The target is a redoxin family protein from Cyanophyceae.

Target sequence: MSHSSLMGLATLRAMAKESVSYESAMTNSKPTLLEFYADWCTTCQGMAPIVRNLEQEYRDDINVVMLNIDDPKWAKIIATYHVTGVPQFMFLDAHHTVTKTWVGKVPEPVMTHFFANLAS

Starting binder sequence: EFTFDGEYVTLRDDDGDKERGFDFRDFPPEFQEIVRRIRGLPNARRLFEYYYNDFRRRGLLPDEFFLFN

Structure prediction before any mutation:
Amino acid sequence: MSHSSLMGLATLRAMAKESVSYESAMTNSKPTLLEFYADWCTTCQGMAPIVRNLEQEYRDDINVVMLNIDDPKWAKIIATYHVTGVPQFMFLDAHHTVTKTWVGKVPEPVMTHFFANLAS
Amino acid sequence: EFTFDGEYVTLRDDDGDKERGFDFRDFPPEFQEIVRRIRGLPNARRLFEYYYNDFRRRGLLPDEFFLFN
Repeated sequence: MSHSSLMGLATLRAMAKESVSYESAMTNSKPTLLEFYADWCTTCQGMAPIVRNLEQEYRDDINVVMLNIDDPKWAKIIATYHVTGVPQFMFLDAHHTVTKTWVGKVPEPVMTHFFANLAS
Repeated sequence: EFTFDGEYVTLRDDDGDKERGFDFRDFPPEFQEIVRRIRGLPNARRLFEYYYNDFRRRGLLPDEFFLFN
């Protein structure tokens, strides 16, 4: 594991520890980004700084929920959302309806646009 | 729909609600060449999925990318 991979993994784990719980997100009226991830996922690690910065910027406006696909407590949710790879991003409006699904790498300008749209 | 802008490969479902994205730089060189060759072909999406599944099954792409059906 390279030095930069270690930094990405640390960021990913910090986000997971700090993120809003699924239950809290589903009980408030803010739009939500769900990220399904795994610790071994190099794309997830690389994107973690981008997603963390956006979460911090939009903390009052958007719930960001991190769901580790290796955690058995998410098995029903993973099946429900038909998770097909990692990272998988599900964009939910304030009524908790999925409006967009993206699997894999999201370019930073595209992700920034998605957060801005979701907050508006 | 298949798009490749020189940096990212993006696949968009026909209904527009689901997209899949890949950083071209993360692909091994042989797969990068395939992506370049299929760019602009009318069946590029189908060819990408075929070669992606082939490389994935051969262990030449990371496990984080699930197979296309």

Every structure and every statement about binding here comes from computation, and none was measured.

The first variant carried L67R, in a loop near the binder's C-terminus, and was predicted to be neutral. Neither leucine nor arginine held a steady contact with the target, which may explain the tolerance. A hydrogen bond from binder K18 to target T84 disappeared, and the starting design remained the parent.

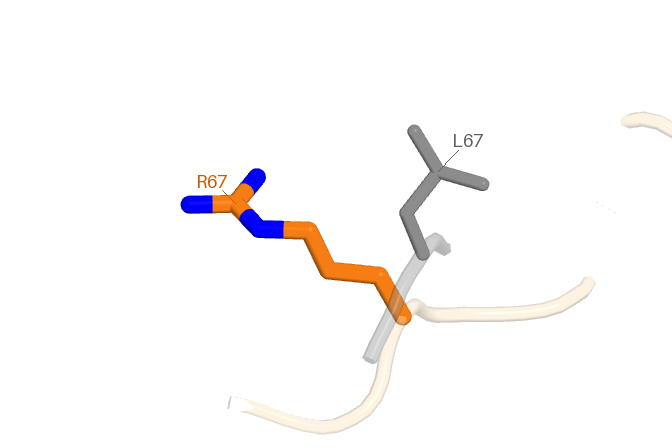
The L67R site, with the old side chain gray and the new one orange; target residues, blue in the close-ups, are too distant to appear. Here and below, any dashes link polar atoms that lie close in one sampled model; a bond that most other predictions lack is treated as absent in the text.

With E19T, in the binder's third strand, predicted affinity increased. The glutamate had formed a salt bridge with target K100. Threonine gave this up but kept the packing against target W102 and the backbone hydrogen bonds to T101 and V103, while binder F66 gained a backbone bond to target T84. Threonine's β-branched side chain favors extended conformations and may have steadied the strand pairing. This variant became the parent.

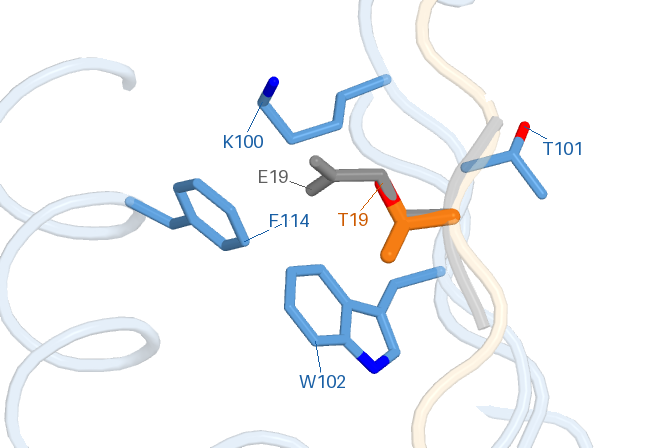
E19T beside target K100, T101, W102 and F114.

The loop swap D26Q was predicted to diminish binding greatly. Aspartate had made no lasting contact, whereas glutamine hydrogen-bonded to the backbone of target V103 and K105. The binder shifted, however: its Y8 left target K105 and P107 for W102, which its T10 no longer touched. The new bonds apparently did not repay the rearrangement.

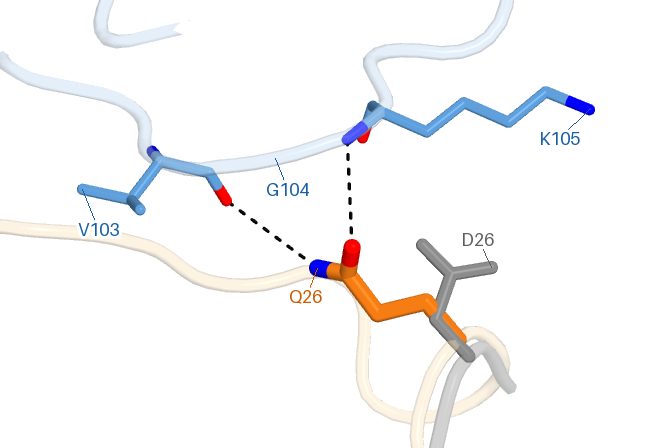
D26Q near target V103, G104 and K105, with the old binder laid onto the new pose.

The combination of D17N and F68M in loops with F22W in the third strand was strongly disfavored by the calculation. No reliable binding arrangement emerged. In the parent, D17 had made a backbone bond to target T101, F22 had grazed K105, and F68 had lacked a stable partner. The loss could not be assigned to any one swap.

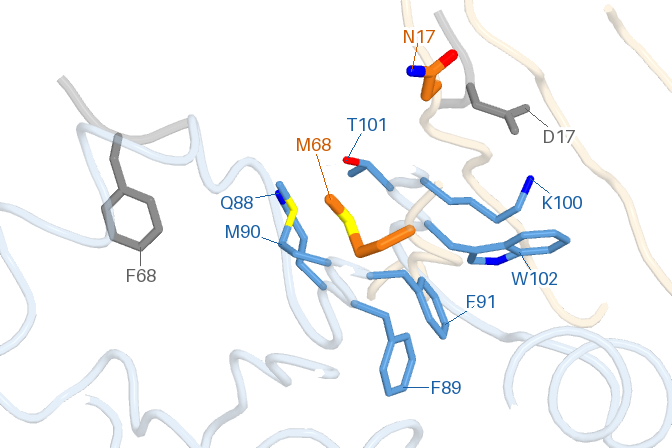
D17N and F68M on the earlier design's pose, with target residues including F89, T101 and W102.

Y8F, in the binder's second strand, left predicted affinity essentially unchanged. Phenylalanine lay against target K105 and P107 just as tyrosine had, so the ring appeared sufficient for that contact in this parent. The swap was not kept.

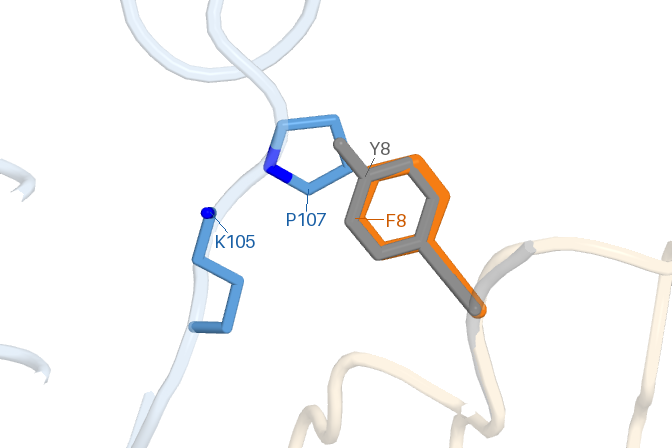
Y8F against target K105 and P107.

The swap F68I, in the C-terminal loop, was predicted to be highly deleterious. The complex could no longer be modelled with confidence. Because F68 had no persistent target contact, the interface offered no explanation, although the ring may have supported the loop's own shape.

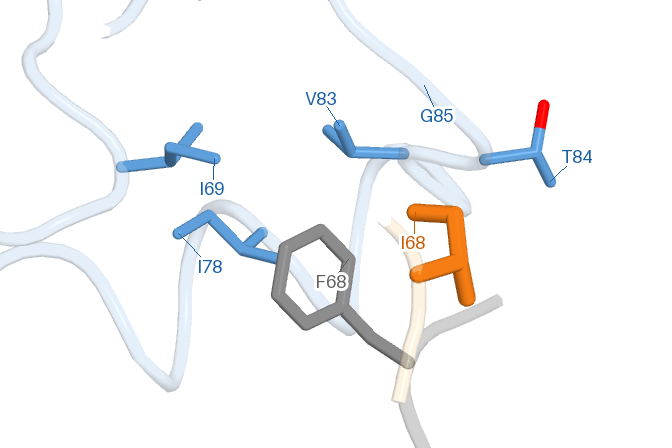
F68I on the earlier design's pose, near target I69, I78, V83, T84 and G85.

When D17E, T19E and F66P were combined, predicted affinity decreased sharply. The binder's placement became uncertain. T19E undid the earlier gain, while proline removed both the ring that had rested on target G85 and the backbone NH at a position hydrogen-bonded to T84. Either could have contributed, as could the longer side chain at binder position 17.

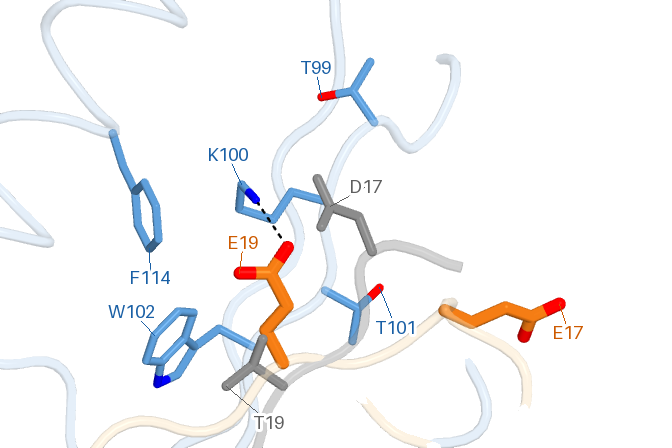
T19E and D17E near target T99, K100, T101, W102 and F114.

K18I, in the third strand, was predicted to boost binding. Isoleucine packed against target T101 as lysine had, and the only other change was a lost contact between binder F65 and target G104. The contacts thus did not explain the gain, though a nonpolar, β-branched residue plausibly suited both the strand and the neighboring threonine's methyl group. The variant became the parent.

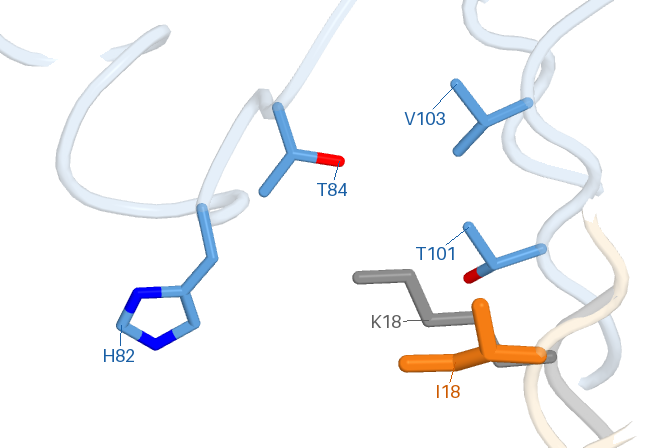
K18I among target H82, T84, T101 and V103.

L67R, made in this new parent, was again predicted to be neutral. Neither side chain engaged the target consistently, and binder R12 drew near the like-charged target K100 at no evident cost. Leucine was retained.

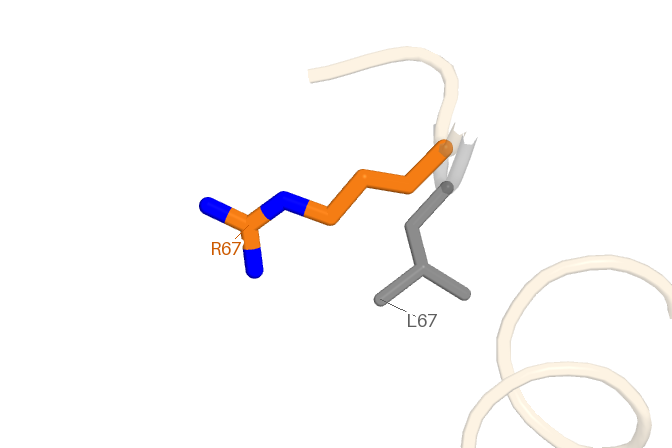
The L67R site, with no target residue close enough to be drawn.

Y8F was also repeated, and this time it was predicted to diminish binding severely. Tyrosine had still packed on target K105 and P107, but the phenylalanine variant found no dependable pose. The contacts did not show why a hydroxyl should matter only after K18I, so the earlier tolerance could not be generalized.

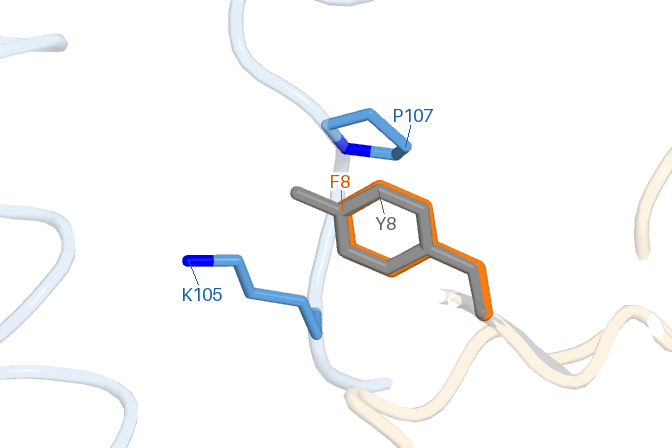
Y8F on the earlier design's pose, beside target K105 and P107.

Three loop swaps, D17S, F65I and F66W, were together strongly favored by the calculation. Serine preserved the backbone bond to target T101, and isoleucine reached V103, where F65 had held no steady contact. F66 had covered only target T84 and G85; the larger indole also spread over I69, V83 and V86 and was accompanied by a backbone bond to T84.

Elsewhere, binder R20 packed on target V103, E64 packed on V86, and L67 formed a backbone bond to T84. Fuller burial of nonpolar surface was a likely source of the gain, though this variant alone could not divide the credit. All three swaps passed into the parent.

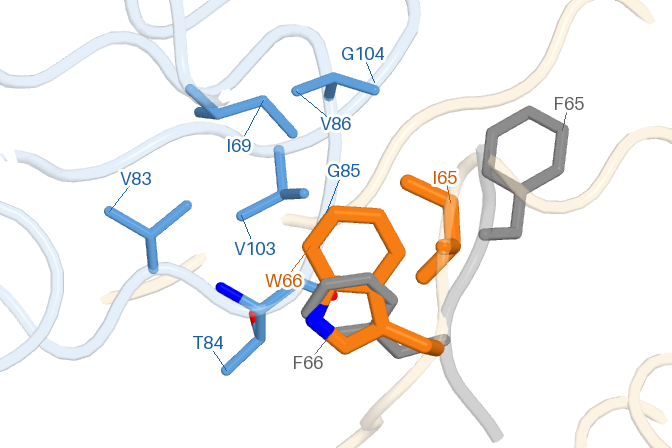
F66W and F65I against target I69, V83, T84, G85, V86, V103 and G104.

With Y8R, predicted affinity fell steeply. No convincing complex remained. Arginine removed the ring that had lain on target K105 and P107 and brought a positive charge toward the lysine, both plausible penalties at an already sensitive position.

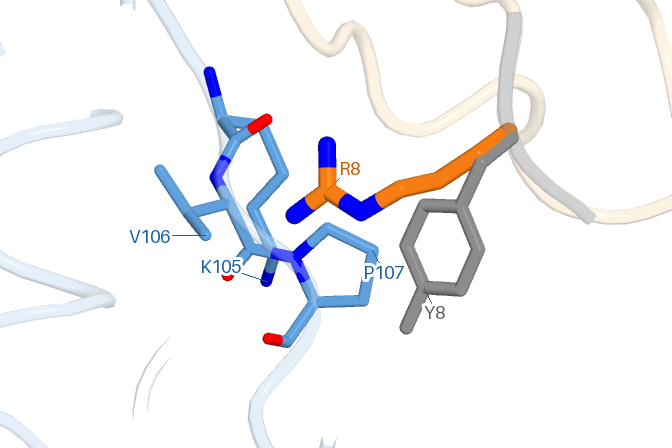
Y8R on the earlier design's pose, near target K105, V106 and P107.

The set S17P, T19L and E64Q was predicted to be very deleterious. The calculation did not settle on a bound arrangement. Proline constrained the backbone where it had paired with target T101, and leucine lacked the hydroxyl of T19, which in this parent hydrogen-bonded to target K100. Glutamine neutralized E64, a loop residue bonded to the side chains and backbone of target T42 and T43. These possible costs could not be separated.

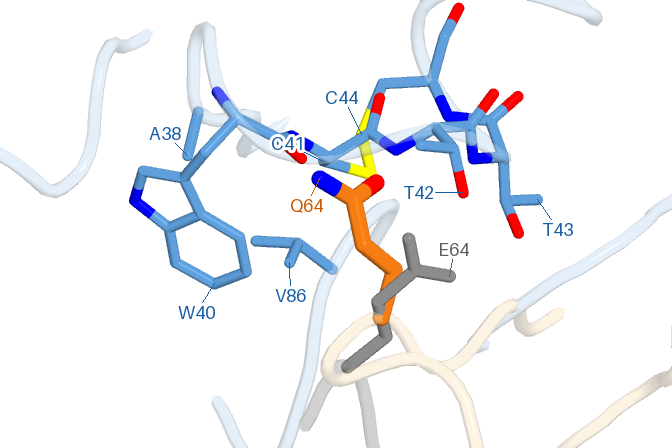
E64Q on the earlier design's pose, near target W40, C41, T42, T43 and V86.

Reversing one earlier swap with W66F caused a large decrease in predicted affinity. Phenylalanine kept target I69, T84 and G85 and picked up W40, but lost V83 and V86, and the backbone bond from binder L67 to target T84 also vanished. This isolated the value of tryptophan, whose larger surface probably filled the nonpolar patch better.

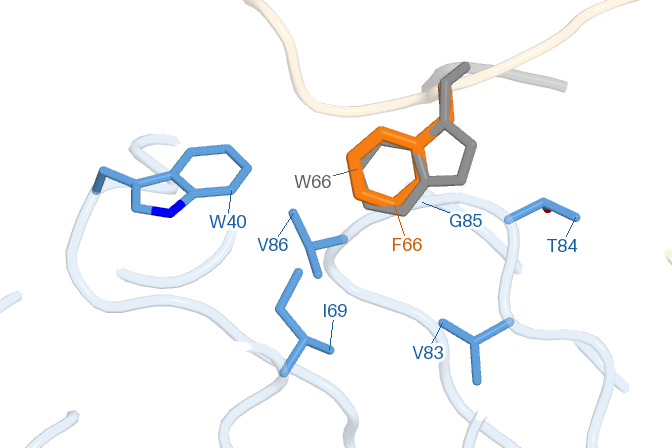
W66F among target W40, I69, V83, T84, G85 and V86.

A variant with R20N and F22P in the third strand and E64L in the loop was heavily disfavored by the calculation. Its docking was unreliable. R20 had hydrogen-bonded to target T84 and packed on V103, both harder for a short asparagine to reach. Proline could have distorted the strand, and leucine could not reproduce the side-chain bonds of E64 to target T42 and T43. No single cause was established.

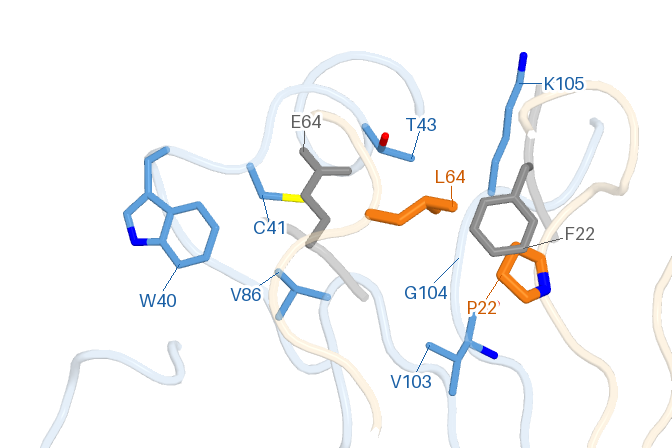
E64L and F22P near target residues including C41, T43, V86 and K105.

R20Y, E64P and the C-terminal swap N69D were jointly predicted to diminish binding. Tyrosine kept the packing on target V103 but lost the bond to T84, and D69 lost asparagine's faint contact with T84. Proline touched only target W40, abandoning the hydrogen bonds of E64, while binder W66 lost target V86 and L67 lost its bond to T84.

Binder D63 stepped in, packing on target C41 and hydrogen-bonding to T42. This partial replacement suggested that the start of the target helix attracts a carboxylate, as exposed backbone NH groups often do.

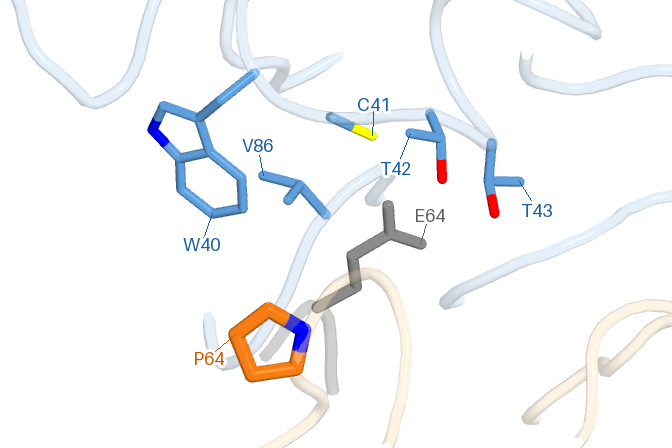
E64P beside target W40, C41, T42, T43 and V86.

The loop swap D63F was predicted to weaken binding substantially. Aspartate had only brushed target W40, and phenylalanine found no stable partner. Binder R20 lost target T84 and V103, and E64 lost its packing on V86, suggesting that D63 helped indirectly by organizing nearby binder residues.

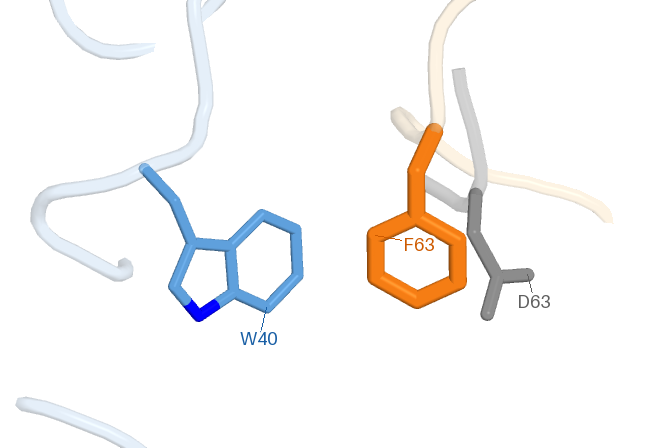
D63F near target W40.

For W66Y, the calculation gave a large drop in affinity. The model no longer placed the binder with confidence. Tyrosine is smaller than tryptophan and carries a polar hydroxyl, and it probably matched the patch around target I69, V83 and V86 poorly.

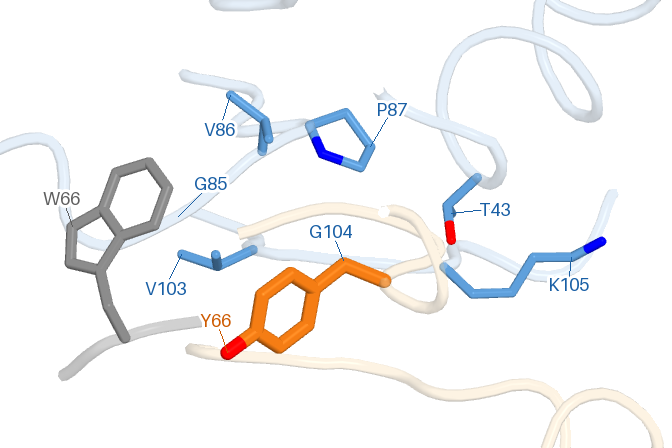
W66Y on the earlier design's pose, with target residues including G85, V86, P87 and V103.

R12E, in the second strand, was predicted to be deleterious. Arginine had sat near target K100, so charge reversal might have been expected to help, but glutamate scarcely reached the lysine and formed no salt bridge. Binder I65 gained target G104, while W66 lost V86 and L67 lost its backbone bond to T84. The contacts did not reveal how these changes arose.

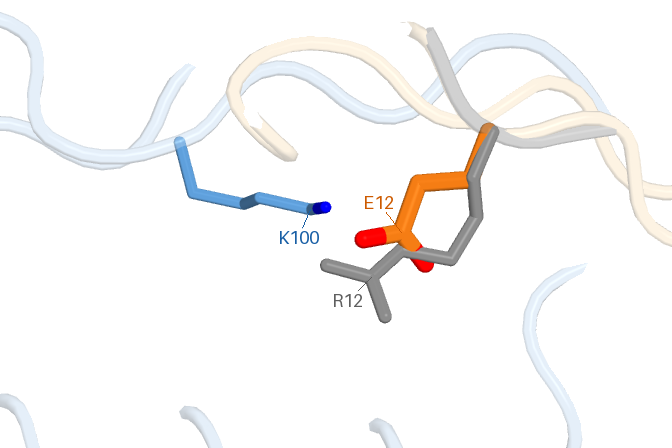
R12E near target K100.

The best design overall carried D17S, K18I, E19T, F65I and F66W. Its modelled interface was confident, and it was predicted to bind far better than the starting design.

Final binder sequence: EFTFDGEYVTLRDDDGSITRGFDFRDFPPEFQEIVRRIRGLPNARRLFEYYYNDFRRRGLLPDEIWLFN

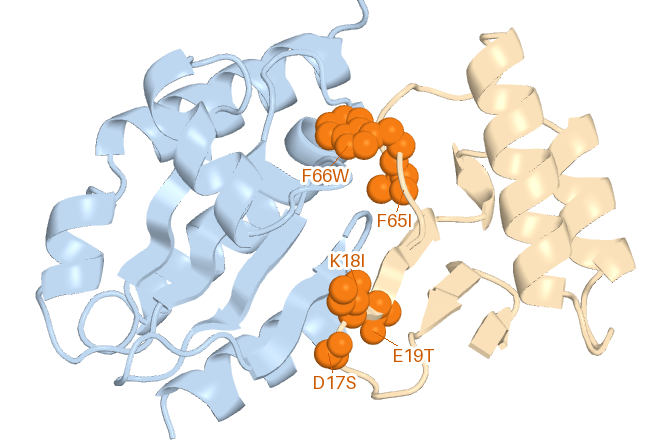
The whole final complex, with the target pale blue, the binder pale orange, and side chains that differ from the start shown as orange spheres.

The predictions favored a binder whose residues 17 to 21 paired through their backbone with target T101, V103 and K105. The β-branched I18 and T19 suited this strand, with tyrosine at binder position 8 covering target K105 and P107, and T10 resting on W102. In the C-terminal loop, the clearest preference was for tryptophan at position 66, spanning target I69 and V83 to V86. The best model also placed the carboxylate of E64 at target T42 and T43, I65 on V103, and R20 across T84 and V103, although these residues were changed only in combinations.

The calculations argued against smaller rings at binder position 66, replacing Y8, and disturbing D26, D63 or F68 despite their scant direct contact. They also did not reward acidic residues at binder positions 12 or 19 facing target K100. Among the variants tried, predicted binding was best served by backbone pairing and broad nonpolar packing.